The target is a DUF7660 family protein from Streptomyces, possibly just one domain of it.

Target sequence: MSSPLRADESIAGQEAFVAFLTRLTEDYRQRGEEWESPTLEQFLEALAAWVADAGPSWYERYQGETLPPGGNWTYFAQALMAATLYE

Starting nanobody, numbered sequentially along the chain: QVQLQESGGGLVQAGGSLRLSCTTSGLTSKIKVMSWFRQAPGEEREFVGAIIIAYGFLDYADSVKGRFTISRDNAKNTFYLQMNSLKTEDTAVYYCAAGGFRDYRDPSSVDYWGQGTQVTVSS

The predicted pose of the binder on its target:
Amino acid sequence: MSSPLRADESIAGQEAFVAFLTRLTEDYRQRGEEWESPTLEQFLEALAAWVADAGPSWYERYQGETLPPGGNWTYFAQALMAATLYE
Amino acid sequence: QVQLQESGGGLVQAGGSLRLSCTTSGLTSKIKVMSWFRQAPGEEREFVGAIIIAYGFLDYADSVKGRFTISRDNAKNTFYLQMNSLKTEDTAVYYCAAGGFRDYRDPSSVDYWGQGTQVTVSS
Repeated sequence: MSSPLRADESIAGQEAFVAFLTRLTEDYRQRGEEWESPTLEQFLEALAAWVADAGPSWYERYQGETLPPGGNWTYFAQALMAATLYE
Repeated sequence: QVQLQESGGGLVQAGGSLRLSCTTSGLTSKIKVMSWFRQAPGEEREFVGAIIIAYGFLDYADSVKGRFTISRDNAKNTFYLQMNSLKTEDTAVYYCAAGGFRDYRDPSSVDYWGQGTQVTVSS
């Protein structure tokens, strides 16, 4: 199964973001027990931790620009995917 | 008991190519990232590149981007570093590494190291 999001992928709008969520949902159905934090509580905690710690640096590395103050669809997708890995 | 064993190091002329291999055993689900680091004499270990196993993401240090390629052969439990357009500045001991996703570019976050293989690039 291919990755729900490529490292340098941009998500330009709502339709693309919904498509991403569909791929992430399918990843959970196929590999959910391999997610670092498969429960909702654990996933939300990992999401918050990644956003607070690593997120802006990751965004800058792969998008080549500073994260906008309000975020964007791309960053939101990156955060959701990173939460599957982040402990 | 995770074990990592590098091979393929050696002497090569500048502009040449070399392929390093890392044979792995005992990997657990806690290992999210396989990476290569290098250390020149008198320097700290420096991140070279990584693969994030679950998604196949590749990440490279700026100094090697475009010249080095990471790949994996799951059937052989082997992790590769293809080094092209080698420069004398690439001379170092190269280490295979394994660990989690958090701070994987930082050598202090690595859980397991190989023994290292010497790469020497002559002009």

None of these binders has been made or assayed, so every structure and every effect on binding is a prediction.

We begin with I52L+D59W, both in the binder's CDR2. I52 rests against the target's L85, while D59 only grazes the target's R61 and Y62. By the score, this mutant is far inferior to the starting design, which remains our baseline. It cannot be placed reliably on the target, so there are no new contacts to inspect. A reshaped aliphatic side chain and a bulky ring in place of an acid arrive together, and we cannot divide the blame.

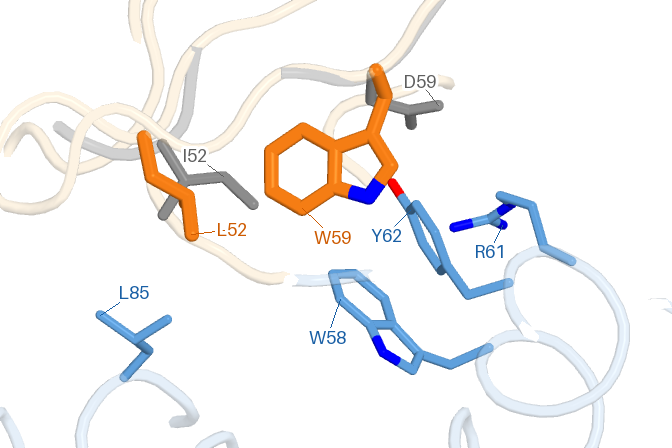
I52L+D59W laid onto the earlier design's pose near target W58, R61, Y62 and L85, with old side chains gray, new ones orange and target residues blue. Each close-up shows one of several predicted models, with close polar atoms joined by dashes; the description keeps to bonds found in a majority of the models.

Y104W takes us to CDR3, where the binder's tyrosine lies against the target's W58. The mutant is inferior by a wide margin. Its position on the target becomes uncertain, even though the side chain is still aromatic. Perhaps the larger indole does not fit the space that the tyrosine occupies.

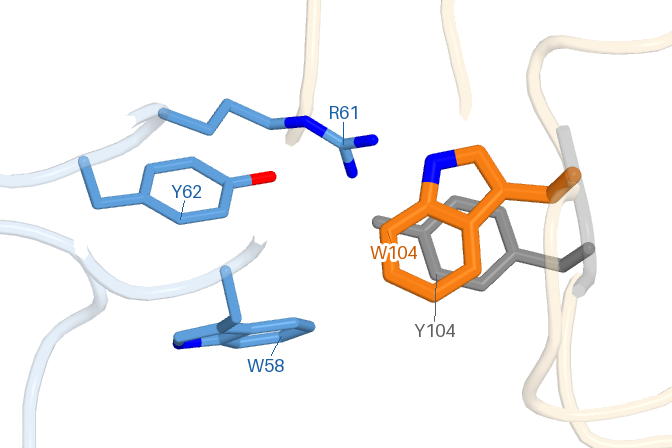
Y104W, shown with target W58, R61 and Y62.

Now take D59N alone, at the binder aspartate that only just reaches the target's R61 and Y62. The score puts it far below the baseline, and no dependable binding mode emerges. Asparagine keeps roughly the same shape but drops the negative charge. That suggests attraction to the target's arginine matters more than the faint contact would imply.

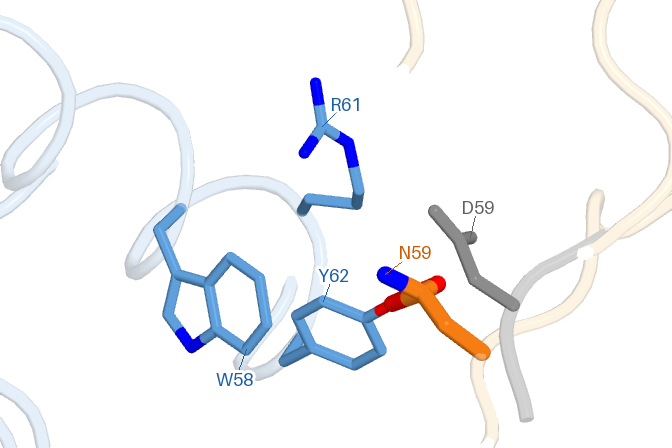
D59N, shown with target W58, R61 and Y62.

Y55E+Y104L replaces a tyrosine in each of two binder loops. Y55, in CDR2, nestles against the target's S3, P4, M81 and L85 and hydrogen-bonds to R31 and T84, while Y104 leans on the target's W58. This pair is inferior by the score, and the modelled complex is too uncertain to read. A carboxylate probably suits the largely nonpolar surroundings of position 55 poorly, but the lost ring at 104 could also be responsible.

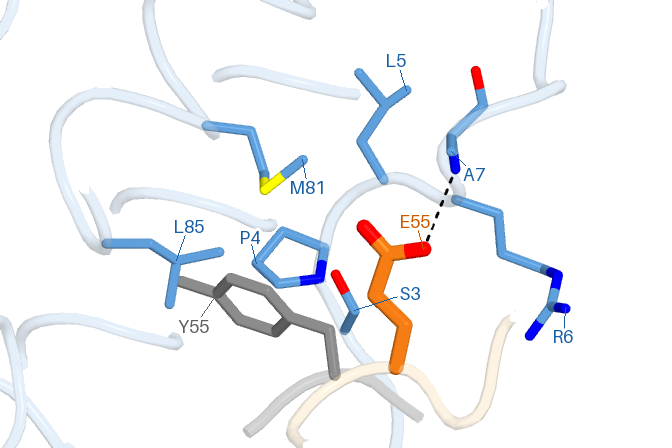
The Y55E change, shown with target S3, P4, L5, M81 and L85.

With F57L we change a CDR2 phenylalanine that spreads across the target's L5, R6, A7, W58 and M81. The mutant comes out about level by the score, and we keep the baseline. Of those partners, leucine retains only M81, and the binder's K32 also loses its hydrogen bond to the backbone of the target's E34. Apparently the ring's broad reach is dispensable here.

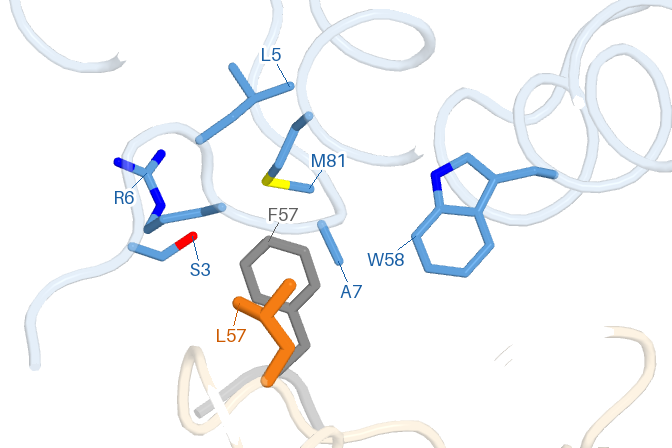
F57L, shown with target L5, R6, A7, W58 and M81.

F101L makes the same substitution in CDR3, where the ring sits among the target's W58, A82, L85 and Y86. The result is far inferior by the score, with no trustworthy placement on the target. Leucine is still hydrophobic, so this patch likely needs the size or flat face of an aromatic ring. What one phenylalanine tolerates tells us little about another.

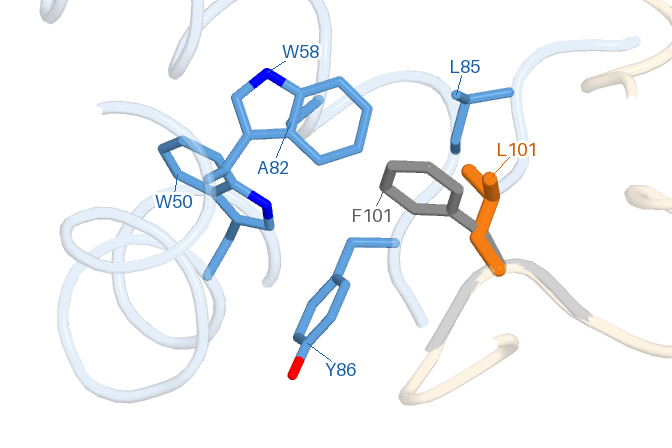
F101L laid onto the earlier design's pose, with target W50, W58, A82, L85 and Y86.

Next comes F57P+D59N, in CDR2. The binder's F57 covers the target's L5, R6, A7, W58 and M81, and D59 sits at the fringe of R61 and Y62. This mutant is also far inferior, and its docking is unresolved. Proline could distort the loop, but D59N already causes a large drop alone, so we learn little about the proline itself.

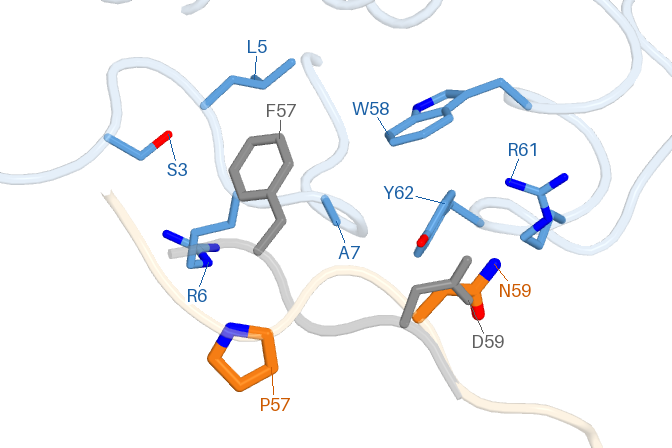
F57P+D59N laid onto the earlier design's pose, with target L5, R6, A7, W58, R61 and Y62.

F57I+G100R pairs a change at that same phenylalanine, with its contacts to the target's L5, R6, A7, W58 and M81, with one at a CDR3 glycine that has no lasting contact. By the score the mutant is far superior, and it becomes the baseline, carrying both changes forward. I57 keeps hold of the target's A7, W58 and M81, while R100 forms a salt bridge with the target's E87. A compact hydrophobic fit and a new charge pair are both plausible contributors, though this comparison cannot separate them.

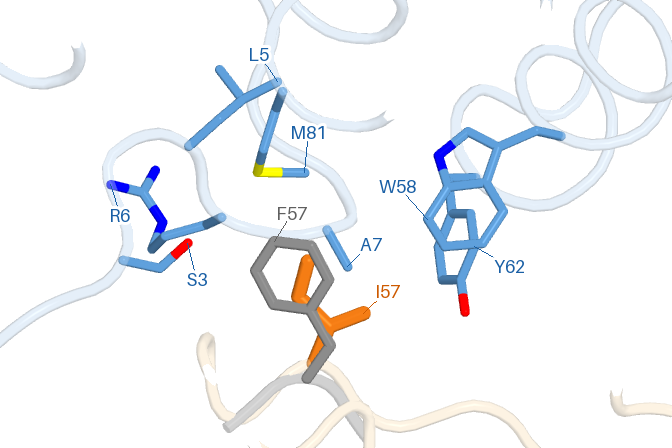
The F57I change, shown with target L5, R6, A7, W58 and M81.

We return to binder position 59 with D59T. In the new baseline, the aspartate makes a salt bridge with the target's R61. The score ranks the mutant far inferior, and it finds no convincing seat on the target. Threonine can hydrogen-bond but, like asparagine, has no charge. Both results point toward a need for an acid here.

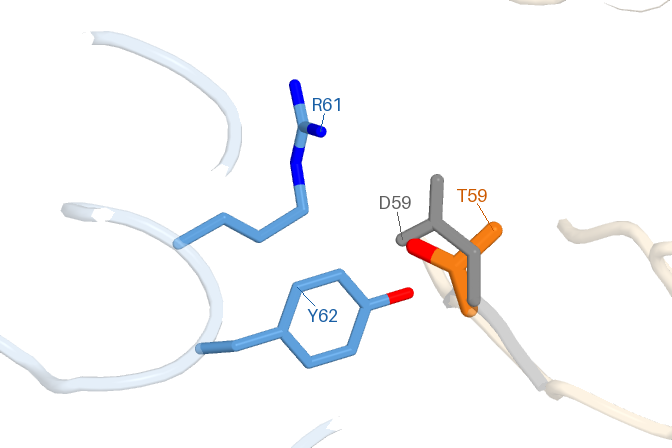
D59T, shown with target R61 and Y62.

I57V trims a single carbon from the binder isoleucine that touches the target's A7, W58 and M81. It proves far inferior to the baseline. Valine reaches only A7, and new contacts elsewhere, from binder I52 to target W58 and from binder D59 to target Y62, do not compensate. Valine is probably too short to reach M81, which phenylalanine, leucine and isoleucine have each touched so far.

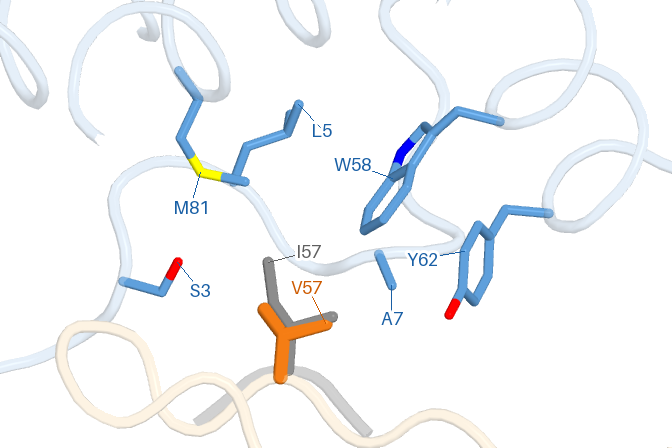
I57V, shown with target A7, W58 and M81.

R100K exchanges one basic residue for another in CDR3, where the arginine is paired with the target's E87. The score is essentially unchanged, and arginine stays in the baseline. Lysine lies against E87 without forming the salt bridge. That particular bridge therefore seems optional, and a long, positive side chain near the acid may be enough.

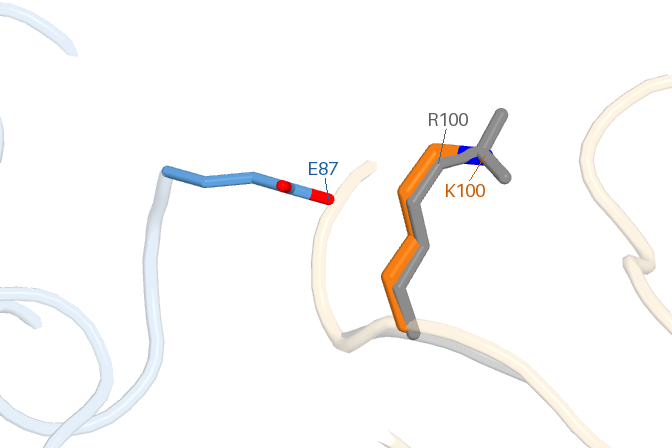
R100K, shown with target E87.

R105E reverses a charge in CDR3. The binder's R105 lies against the target's R61, putting two positive groups close together. By the score, the mutant is inferior. Yet the glutamate does form a salt bridge with R61, and binder I52 gains contact with target W58. The contacts do not readily explain this result, although the arginine's packing against R61 is gone. Turning an apparent repulsion into a charge pair does not guarantee better predicted binding.

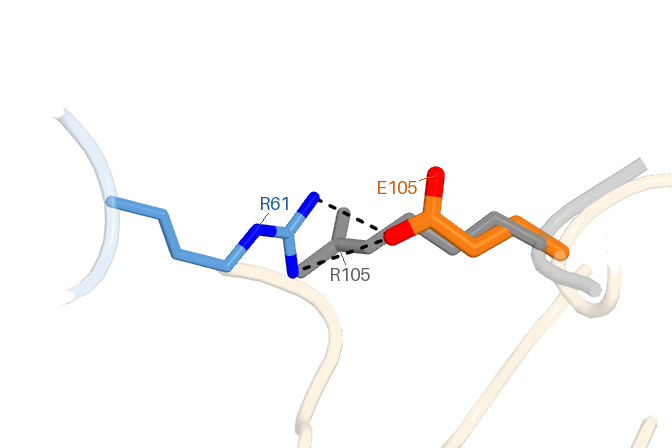
R105E, shown with target R61.

I57F+L58T restores the original phenylalanine and alters its CDR2 neighbor. The binder's I57 contacts the target's A7, W58 and M81, and the binder's L58 hydrogen-bonds through its backbone to the target's Y62. The pair is inferior to the baseline. Phenylalanine regains L5 and R6 on the target, and threonine preserves the backbone bond, so no obvious loss of contact accounts for the drop. Isoleucine may fit better, or threonine may unsettle the loop, but neither change is tested alone.

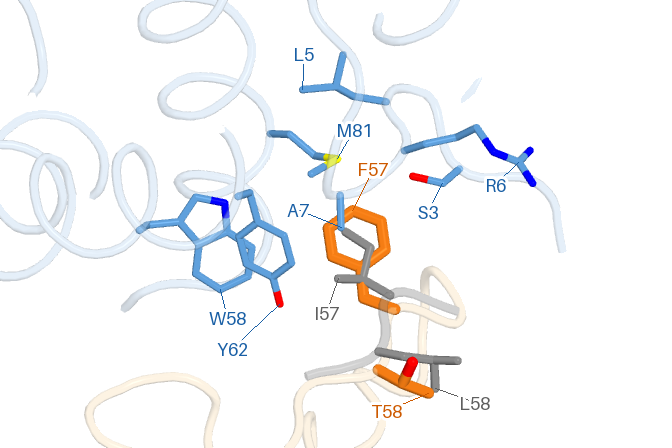
I57F+L58T, shown with target L5, R6, A7, W58, Y62 and M81.

A54H enlarges a CDR2 alanine that hardly brushes the target's M1, R31 and L85. This mutant is superior by the score, and H54 joins the baseline. The histidine lies against the target's D27, R31 and E34 and hydrogen-bonds to each, with a further bond from its backbone to R31. In exchange, binder I52 leaves target L85, and binder Y55 gives up hydrogen bonds to D27 and R31. A ring that can both donate and accept hydrogen bonds likely suits this mixture of charges well enough to outweigh those losses.

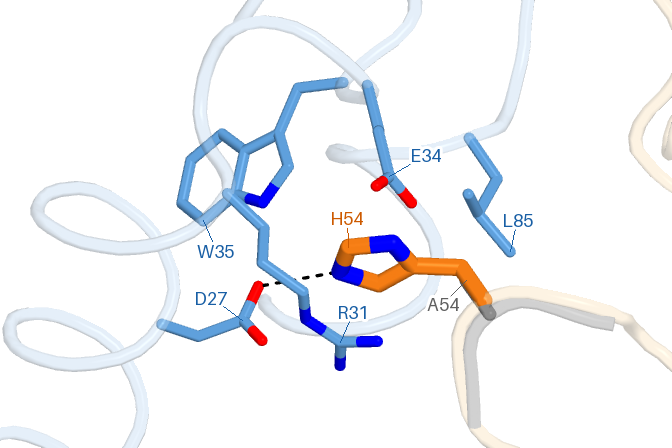
A54H, shown with target D27, R31 and E34.

K32E reverses a charge in CDR1. The binder's lysine lies along the target's E36, forms a salt bridge with it, and hydrogen-bonds to the backbone of E34. The score places the mutant far below the baseline. Those interactions disappear, leaving the new glutamate close to the equally negative E36. The binder's R100 picks up a salt bridge to E36, but lost attraction and added repulsion presumably dominate.

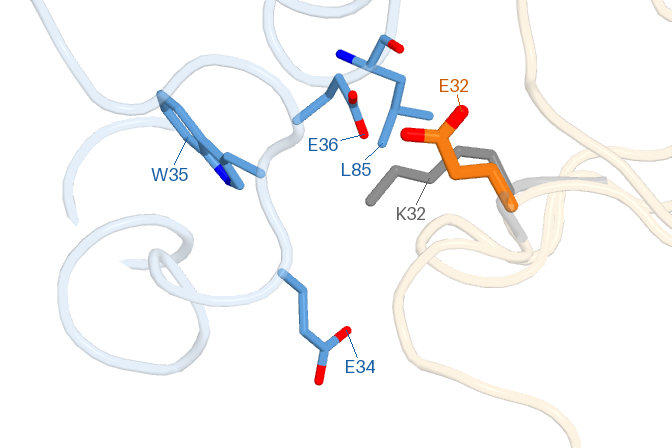
K32E, shown with target E34, W35 and E36.

F101E puts an acid in place of the CDR3 ring surrounded by the target's W58, A82, L85 and Y86. It is inferior by a large margin, and no credible arrangement of the complex is found. Burying a charge in this hydrophobic patch should be costly. Since leucine also fares badly, however, losing the ring may be reason enough.

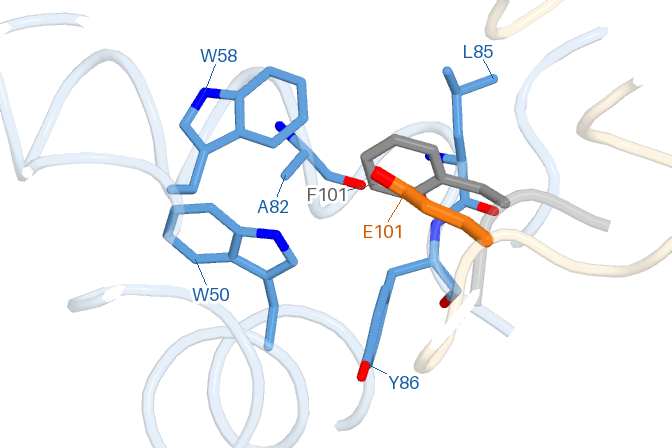
F101E, shown with target W50, W58, A82, L85 and Y86.

H54L+D59E changes two polar anchors in CDR2. The binder's H54 hydrogen-bonds to the target's D27, R31 and E34, and D59 pairs with the target's R61. By the score this mutant is inferior, so the baseline stands. Leucine keeps the backbone bond to R31 and touches R31, E34 and L85, but has no side-chain hydrogen bonds to offer. Glutamate keeps the R61 bridge and reaches Y62.

Neighboring binder residues shift too: I52 gains target L85, Y55 leans on R31, I57 trades W58 for M81, and L58 loses its backbone bond to Y62. Losing the histidine's bonds is a likely cost, though the longer acid may also disturb the loop.

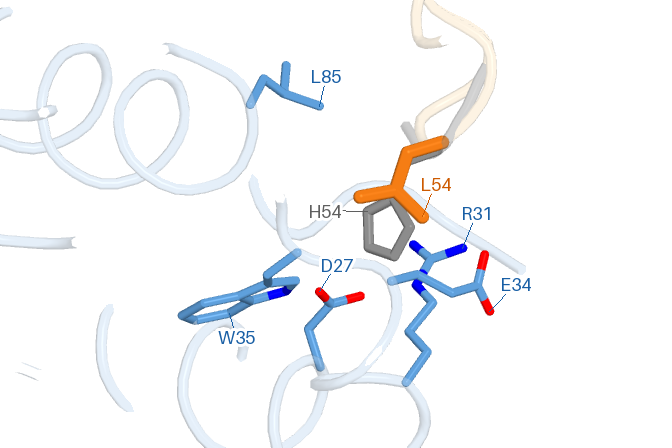
The H54L change, shown with target D27, R31, E34 and L85.

The best design overall is thus A54H+F57I+G100R, far superior to the starting nanobody by the score and with a confidently predicted interface.

Final sequence: QVQLQESGGGLVQAGGSLRLSCTTSGLTSKIKVMSWFRQAPGEEREFVGAIIIHYGILDYADSVKGRFTISRDNAKNTFYLQMNSLKTEDTAVYYCAAGRFRDYRDPSSVDYWGQGTQVTVSS

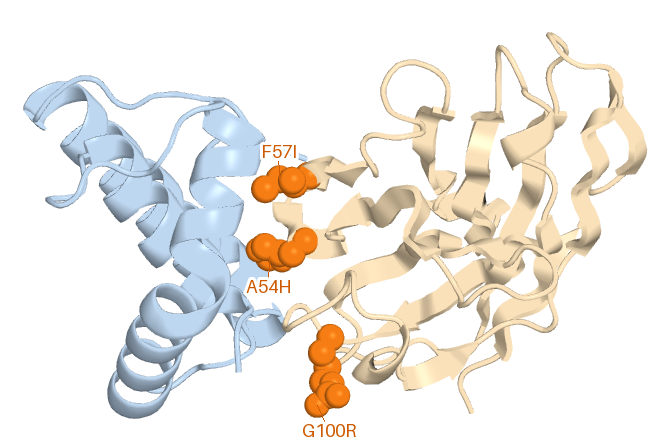
The whole final complex, with the target pale blue, the binder pale orange and the side chains that differ from the start as orange spheres.

So what does this target want? The predictions favor a hydrophobic center built around its W58, M81, A82, L85 and Y86. On the binder, that means phenylalanine at 101 and tyrosine at 104, with isoleucine at 57, where a ring is unnecessary but valine appears too small. I52 and Y55 also contact this center, although neither is changed in isolation.

Around it, the predictions favor polar partners matched to the target: histidine at binder position 54 for D27, R31 and E34, aspartate at 59 for R61, lysine at 32 for E36, and arginine or lysine at 100 beside E87. In the final model, the binder's K30 and R102 add salt bridges to the target's E36 and D53, but their importance is untested.

The changes to avoid, on these predictions, are removing the charge at 59, replacing the ring at 101, enlarging 104 to tryptophan, shortening 57 to valine, and putting glutamate at 32 or 105, even though glutamate at 105 makes an appealing salt bridge.